# Designing a minibinder for a rubrerythrin domain

The target is a rubrerythrin diiron-binding domain-containing protein from the Terrabacteria group; the sequence here may be just one domain of it.

Target sequence: MKYYCPFVFDPLYPHMYRNENTMQPDPYTYPGNFPGALRLIEGAVAGEREDELFYDYLINAAPTQEAKNIIASIRDDEIKHNKMFRKIYTELTGKVLPPTQDMAFEKPPSYCDGIKRALQGELGAVQRYRRILFALQNRVHINMLTEIITDEIRHANLYNFLFTLGRCAEKGGE

Starting binder, 78 residues: MTLKEKFYSLSVEKQKEAFKKQYVKNYGDPEFDELAKFKFDEETGNYNLAAILRFFAPDFNDPELLEKAAKALEKFLQ

The two are predicted to dock like this:
Amino acid sequence: MKYYCPFVFDPLYPHMYRNENTMQPDPYTYPGNFPGALRLIEGAVAGEREDELFYDYLINAAPTQEAKNIIASIRDDEIKHNKMFRKIYTELTGKVLPPTQDMAFEKPPSYCDGIKRALQGELGAVQRYRRILFALQNRVHINMLTEIITDEIRHANLYNFLFTLGRCAEKGGE
Amino acid sequence: MTLKEKFYSLSVEKQKEAFKKQYVKNYGDPEFDELAKFKFDEETGNYNLAAILRFFAPDFNDPELLEKAAKALEKFLQ
Repeated sequence: MKYYCPFVFDPLYPHMYRNENTMQPDPYTYPGNFPGALRLIEGAVAGEREDELFYDYLINAAPTQEAKNIIASIRDDEIKHNKMFRKIYTELTGKVLPPTQDMAFEKPPSYCDGIKRALQGELGAVQRYRRILFALQNRVHINMLTEIITDEIRHANLYNFLFTLGRCAEKGGE
Repeated sequence: MTLKEKFYSLSVEKQKEAFKKQYVKNYGDPEFDELAKFKFDEETGNYNLAAILRFFAPDFNDPELLEKAAKALEKFLQ
């Protein structure tokens, strides 16, 4: 039986990165990956107002004070992360990203659906934000992105815990 | 003249050209134009010199690295 070490390059997926010179810059190689990283930062702050409304819904709908406190701590981390993204962007470009415009908030069908969507969102953010990290060259920026990414992983675990506490698997997504 | 005075005395086209020359010197001939637009300041109508220097001195908290980047860029100005 062959064992693969998770801390070493995975030989099962040598083509996991798709970078053909005719399509997209190599996501691992600076400076070609820099414009894409800046666009990802723009995207990371673009949903700020909708995210605020989403957390308010989840906190209000949460069935216990314990769940409310956990979601509030995640919201506070995300507010901090948005400020960190904006700071990095301004230091790299000299430009100030505008406050998010008003946008429609689409309430999830239920608390449990909201928790499931939040979990999936955090896991997707891990993948997107490491593409930003790969393009950063300033030590302080690297440390800030490392905190953001590891927080997203921690938040995903907390949402999975909330899914269990809310008995969401028993409710069938409702 | 200071680097700032030299740079901002140039036309926008010459500012971009100086940036491109240093970029190509450091990295060969990868695509430049997309990256360059992130350093263009629409409010002033000029390229942002500070943002360009930070690109060439990524650990810009160290003033010696910023000064090294400034000296390198100055070679491509008038």

The target's site spans helices and loops in three main stretches: Tyr30 to Glu42, Tyr89 to Lys95, and Gln137 to His141. Every structure and binding verdict here comes from computation, not experiment.

Each round swaps binder residues in the incumbent, the best design so far, and compares the variant with it.

## Around the target's Thr93

Q: Round 1 changes asparagine 48 to arginine. This loop residue only grazes the target's Thr93 and Gly94. Is it true that predicted binding would be unaffected?

A: No, it drops sharply, and the starting design stays. The variant has no reliable docking arrangement. A long, charged side chain may fit poorly here, though the old contacts do not explain the loss.

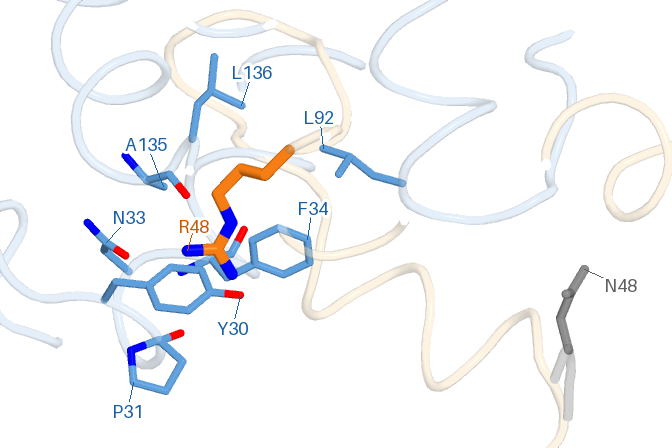
Asparagine 48 to arginine, overlaid on the incumbent's pose near the target's Tyr30, Phe34 and Leu92, with the old side chain gray, the new one orange and target residues blue. Throughout, dashed lines are the polar contacts of just the one model drawn; the text counts only contacts that most of the models share.

Q: Round 2 changes lysine 39 to leucine and alanine 51 to lysine. Lys39, in helix 3, hydrogen-bonds to the target's Leu92 backbone; Ala51, in helix 4, rests on its Thr93. Is the variant predicted to bind more strongly or more weakly?

A: Much more weakly, with no dependable placement on the target. Lysine may crowd the space alanine occupies, but the two swaps cannot be separated.

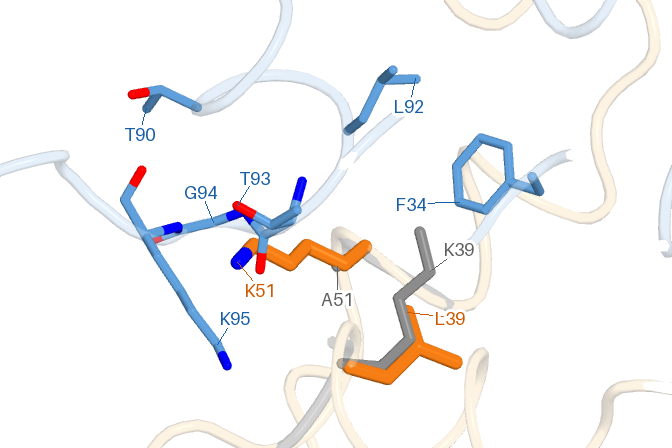
Lysine 39 to leucine and alanine 51 to lysine, overlaid on the incumbent's pose near the target's Phe34, Leu92 and Thr93.

## The binder's helices

Q: Round 3 changes tyrosine 27 to valine in helix 2, where the ring lies against the target's Tyr30 and Pro31. What would you expect this to do to binding?

A: It is predicted to weaken it greatly, leaving the docking uncertain. Aromatic rings stack well against proline, and valine probably cannot cover the same surface.

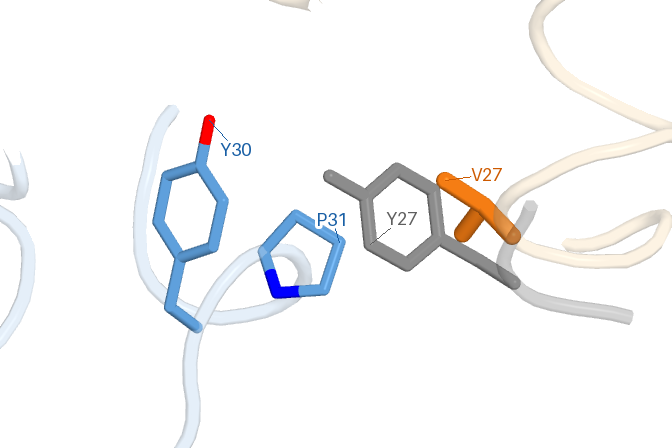
Tyrosine 27 to valine, beside the target's Tyr30 and Pro31.

Q: Round 4 changes arginine 54 to asparagine in helix 4. Arg54 hydrogen-bonds to the backbone of the target's Glu91. Does this hurt predicted binding?

A: Yes, badly, although Asn54 keeps that bond. The binder's Asn61 loses its hydrogen bond to the target's Asn138, while the binder's Glu31 gains contact with the target's Gly32. Arginine's positive charge may suit the acidic Glu91, but the contacts explain little.

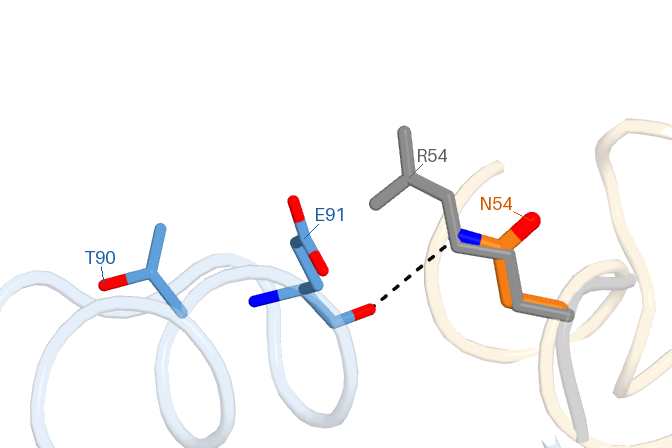
Arginine 54 to asparagine, beside the target's Thr90 and Glu91.

Q: Round 5 changes tyrosine 27 to asparagine, again replacing the ring against the target's Tyr30 and Pro31. Does this reduce modelled binding?

A: Yes, steeply, and no convincing complex emerges. With both a small nonpolar and a small polar replacement faring poorly, the broad ring is probably what counts.

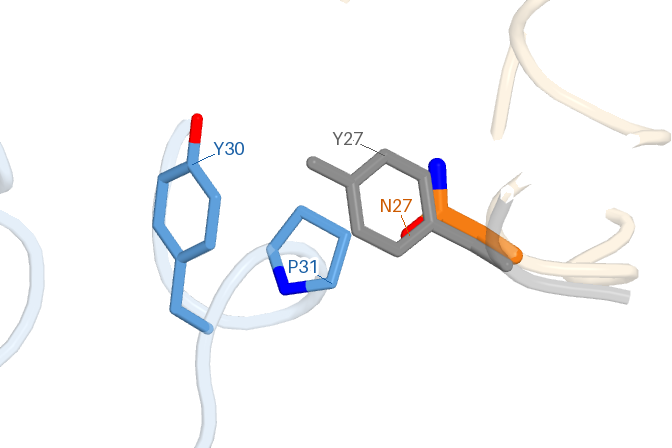
Tyrosine 27 to asparagine, beside the target's Tyr30 and Pro31.

Q: Round 6 changes lysine 39 to proline and alanine 51 to aspartate. The old residues meet the target's Leu92 backbone and Thr93, respectively. Does this undermine what the incumbent is predicted to do well?

A: Yes, severely, and the binder's placement becomes unreliable. Proline can disrupt a helix, and aspartate puts charge at a close contact; either or both could be responsible.

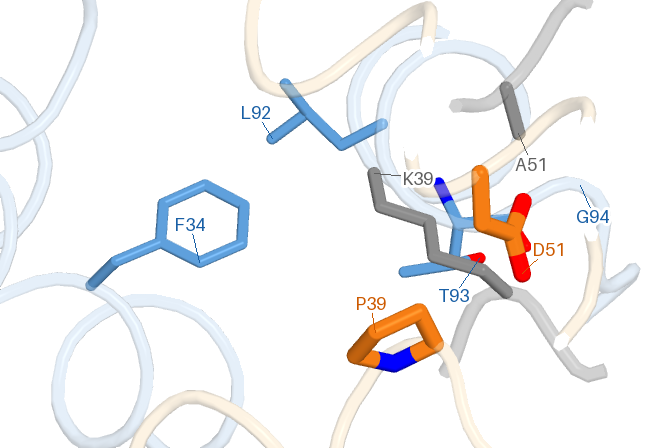
Lysine 39 to proline and alanine 51 to aspartate, overlaid near the target's Phe34, Leu92 and Thr93.

Q: Round 7 changes glutamate 34 to isoleucine and phenylalanine 38 to isoleucine, both in helix 3. Glu34 touches the target's Pro35 and forms a salt bridge with its Arg39; Phe38 sits against its Pro35, Leu38 and Thr93. Is it true that predicted binding would be unaffected?

A: No, it falls a long way, with no trustworthy docking. Isoleucine may fill the ring's space poorly, but neither swap is tested alone. The starting design remains the incumbent.

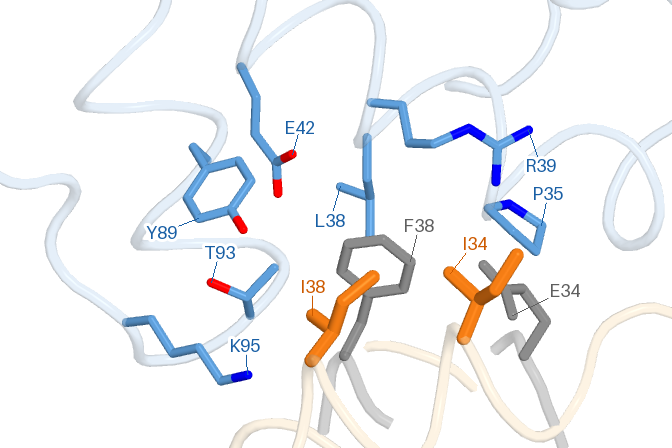
Glutamate 34 to isoleucine and phenylalanine 38 to isoleucine, near the target's Pro35, Leu38, Arg39 and Thr93.

## The target's Phe34 patch and Asn138 loop

Q: Round 8 changes leucine 35 to valine and proline 58 to glycine. Leu35, in helix 3, touches the target's Phe34. Pro58, in a loop, leans on the target's Gln137 and hydrogen-bonds through its backbone to the target's Asn138. Which better describes the predicted binding, stronger or weaker?

A: Stronger, and both swaps enter the incumbent. Val35 touches the target's Phe34 and Pro35, while Gly58 only brushes the target loop. The binder's Glu31 now meets the target's Pro25 and Gly32, and the binder's Lys39 reaches the target's Phe34. A shorter side chain or a more flexible loop may let helix 3 settle closer; neither swap can take sole credit.

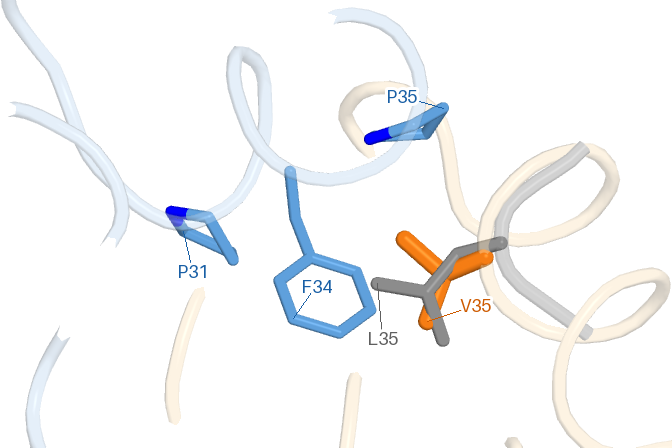
Leucine 35 to valine, beside the target's Pro31, Phe34 and Pro35.

Q: Round 9 changes tyrosine 27 to asparagine and aspartate 59 to histidine. Tyr27 now rests on the target's Pro31; Asp59, in a loop, touches the target's Asn138 and hydrogen-bonds to its Arg139 backbone. What would you expect for binding?

A: Probably a large loss, and the modelled docking is unreliable. Asn27 was damaging alone in round 5, so this says little about histidine.

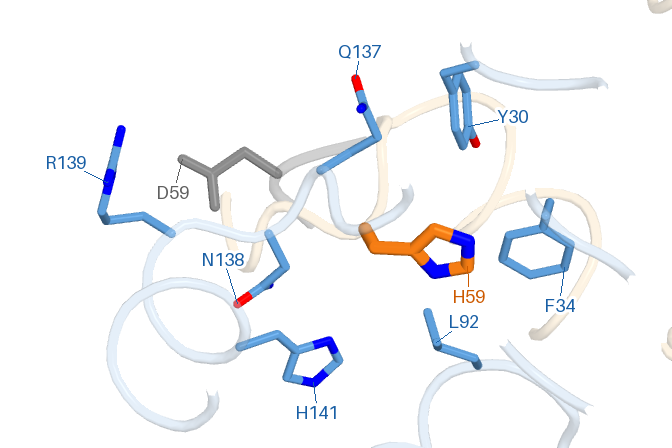
Aspartate 59 to histidine, overlaid on the incumbent's pose near the target's Gln137, Asn138 and Arg139.

Q: Round 10 changes lysine 39 to phenylalanine. Lys39 touches the target's Phe34 and hydrogen-bonds to its Leu92 backbone. Does this hurt predicted binding?

A: No, it helps, and Phe39 joins the incumbent. It gives up the hydrogen bond but stays against the target's Phe34, where ring-to-ring contact plausibly suits better than a charged chain. The binder's Phe38 gains a backbone hydrogen bond to the target's Lys95 and leaves its Thr93. Also lost are the contact of binder Phe55 with target Pro31 and the salt bridge of binder Glu42 with target Lys95.

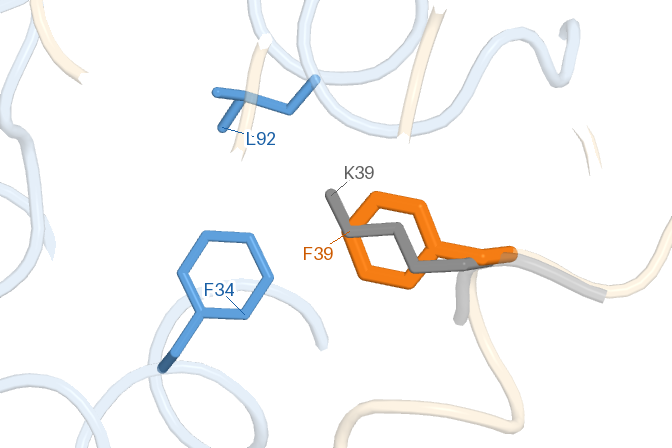
Lysine 39 to phenylalanine, beside the target's Phe34 and Leu92.

Q: Round 11 changes phenylalanine 55 to glutamine in helix 4, where the ring contacts the target's Tyr30 and Phe34. Does this reduce modelled binding?

A: Yes, greatly. Gln55 hydrogen-bonds to the target's Tyr30 and, through its backbone, to the target's Gln137, but the binder's Val35 loses the target's Phe34. The new polar bonds apparently cannot replace the aromatic packing.

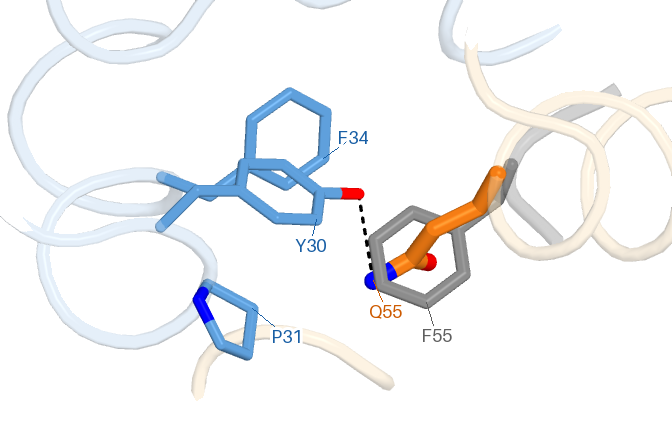
Phenylalanine 55 to glutamine, beside the target's Tyr30, Pro31 and Phe34.

Q: Round 12 changes aspartate 59 to threonine. Asp59 touches the target's Asn138 and hydrogen-bonds to its Arg139 backbone. Does this undermine the incumbent's predicted hold?

A: Yes, by a wide margin. Thr59 bonds to the target's Asn138 instead, and the binder's Phe55 regains the target's Pro31. The loss probably reflects the missing backbone bond or negative charge.

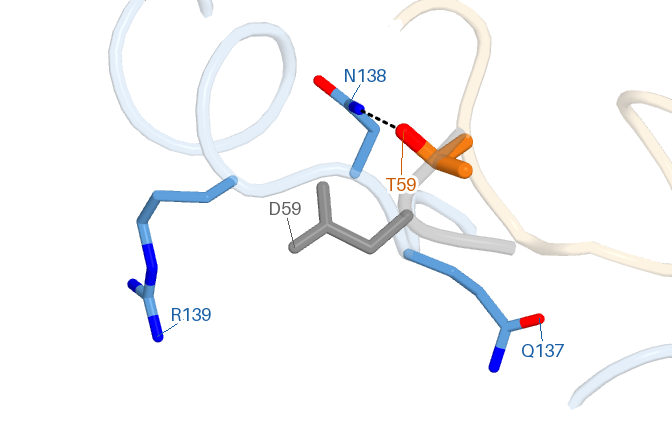
Aspartate 59 to threonine, beside the target's Gln137, Asn138 and Arg139.

## Helix 3 and the binder's loops

Q: Round 13 changes glutamate 34 to arginine and phenylalanine 40 to serine. Glu34 touches the target's Pro35 and pairs with its Arg39; the backbone of Phe40, in a loop, hydrogen-bonds to the target's Lys95. Is it true that predicted binding would be unaffected?

A: Yes, essentially, and the incumbent stays. Arg34 still touches the target's Pro35, Ser40 keeps the backbone bond, and the binder's Arg54 gains contact with the target's Glu91. The lost salt bridge seems dispensable, at least in this combination.

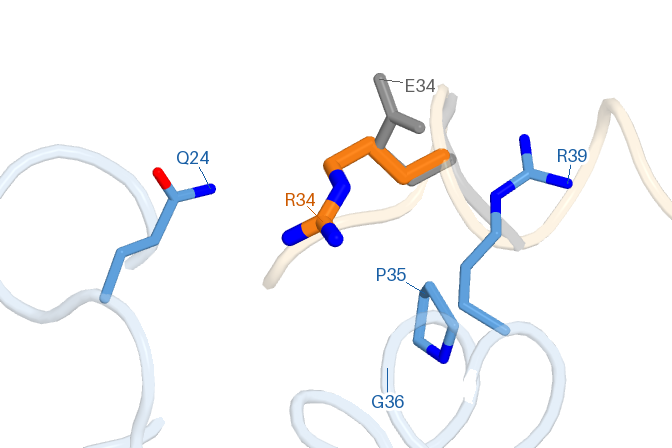
Glutamate 34 to arginine, near the target's Pro35, Gly36 and Arg39.

Q: Round 14 changes phenylalanine 40 to tyrosine, at the position whose backbone bonds to the target's Lys95. Is the predicted binding stronger or weaker?

A: Neither; it is about equal, so Phe40 stays. Tyr40 keeps the bond, suggesting that this position contributes mainly through its backbone.

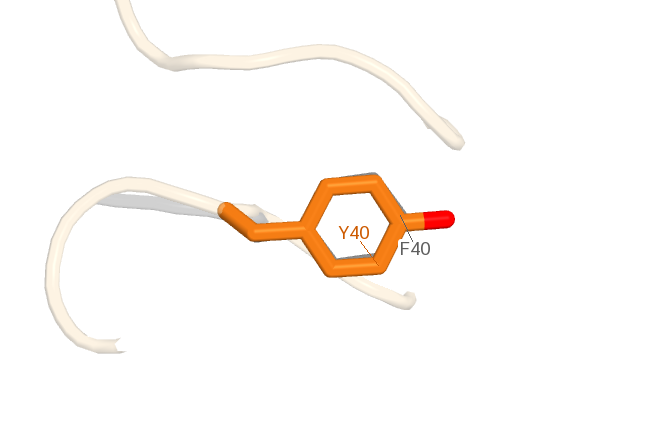
Phenylalanine 40 to tyrosine, with no target residue close enough to draw.

Q: Round 15 changes aspartate 59 to serine, replacing the residue that meets the target's Asn138 and Arg139 backbone. What would you expect for binding?

A: It is predicted to weaken, though less than with threonine. Ser59 also bonds to the target's Asn138 instead of its Arg139. The binder's Phe55 and Phe60 gain the target's Pro31 and Val140, respectively, while the binder's Val35 loses the target's Phe34. A hydroxyl seems a poor substitute for the carboxylate.

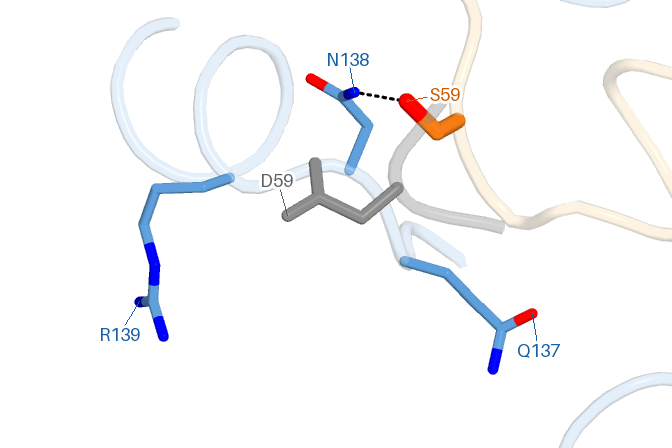
Aspartate 59 to serine, beside the target's Gln137, Asn138 and Arg139.

Q: Round 16 changes glutamate 31 to alanine, in a loop that touches the target's Gly32. Does this hurt predicted binding?

A: No, it is essentially unchanged, and Glu31 is retained. Ala31 makes no lasting contact, and the binder's Val35 loses the target's Phe34. Glutamate's contact here appears to add little.

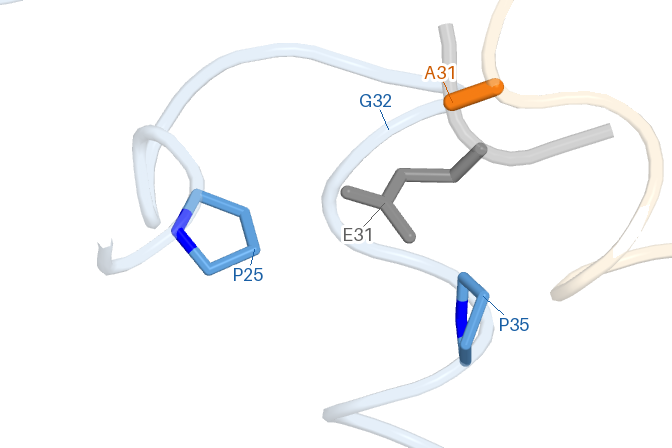
Glutamate 31 to alanine, near the target's Pro25, Gly32 and Pro35.

Q: Round 17 changes phenylalanine 40 to tryptophan and alanine 51 to glutamate. Phe40's backbone bonds to the target's Lys95, and Ala51 rests on the target's Thr93. Does this reduce modelled binding?

A: Yes, drastically, leaving no credible docking. Glu51 is the likelier cause, since position 40 tolerates other swaps and every variant with a charge at 51 fares badly. Position 51 is never changed alone, however.

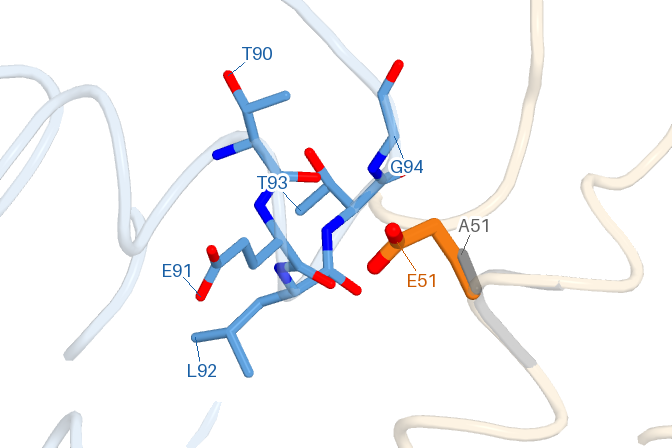
Alanine 51 to glutamate, overlaid on the incumbent's pose near the target's Glu91, Leu92 and Thr93.

## The final design

The best design is the round 10 variant, carrying leucine 35 to valine, proline 58 to glycine and lysine 39 to phenylalanine. It is predicted to bind far better than the start, with a confidently modelled interface.

Final sequence: MTLKEKFYSLSVEKQKEAFKKQYVKNYGDPEFDEVAKFFFDEETGNYNLAAILRFFAGDFNDPELLEKAAKALEKFLQ

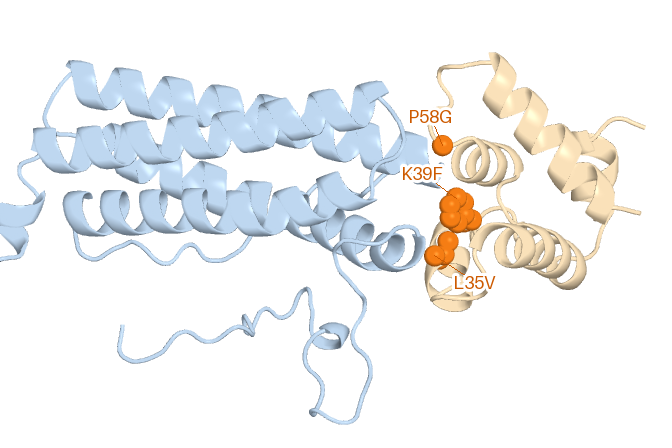
The whole final complex, with the target pale blue, the binder pale orange and side chains that differ from the start as orange spheres.

## What this target wants

The predictions favor aromatic cover for the target's Tyr30, Pro31 and Phe34, supplied by the binder's Tyr27, Phe39 and Phe55. The binder's Phe38, against the target's Pro35 and Leu38, probably belongs in this group. Val35 and Gly58 are favored as a pair.

Among the binder's polar residues, the predictions favor Asp59 at the target's Arg139 backbone, Arg54 at its Glu91, and Asn48 over arginine. Binder position 51, facing the target's Thr93, probably needs to stay small and uncharged. Positions 31, 34 and 40 look more permissive.

They argue against shrinking the binder's ring at 27, making 55 polar, or trading the carboxylate at 59 for a hydroxyl, even where the replacement makes new hydrogen bonds.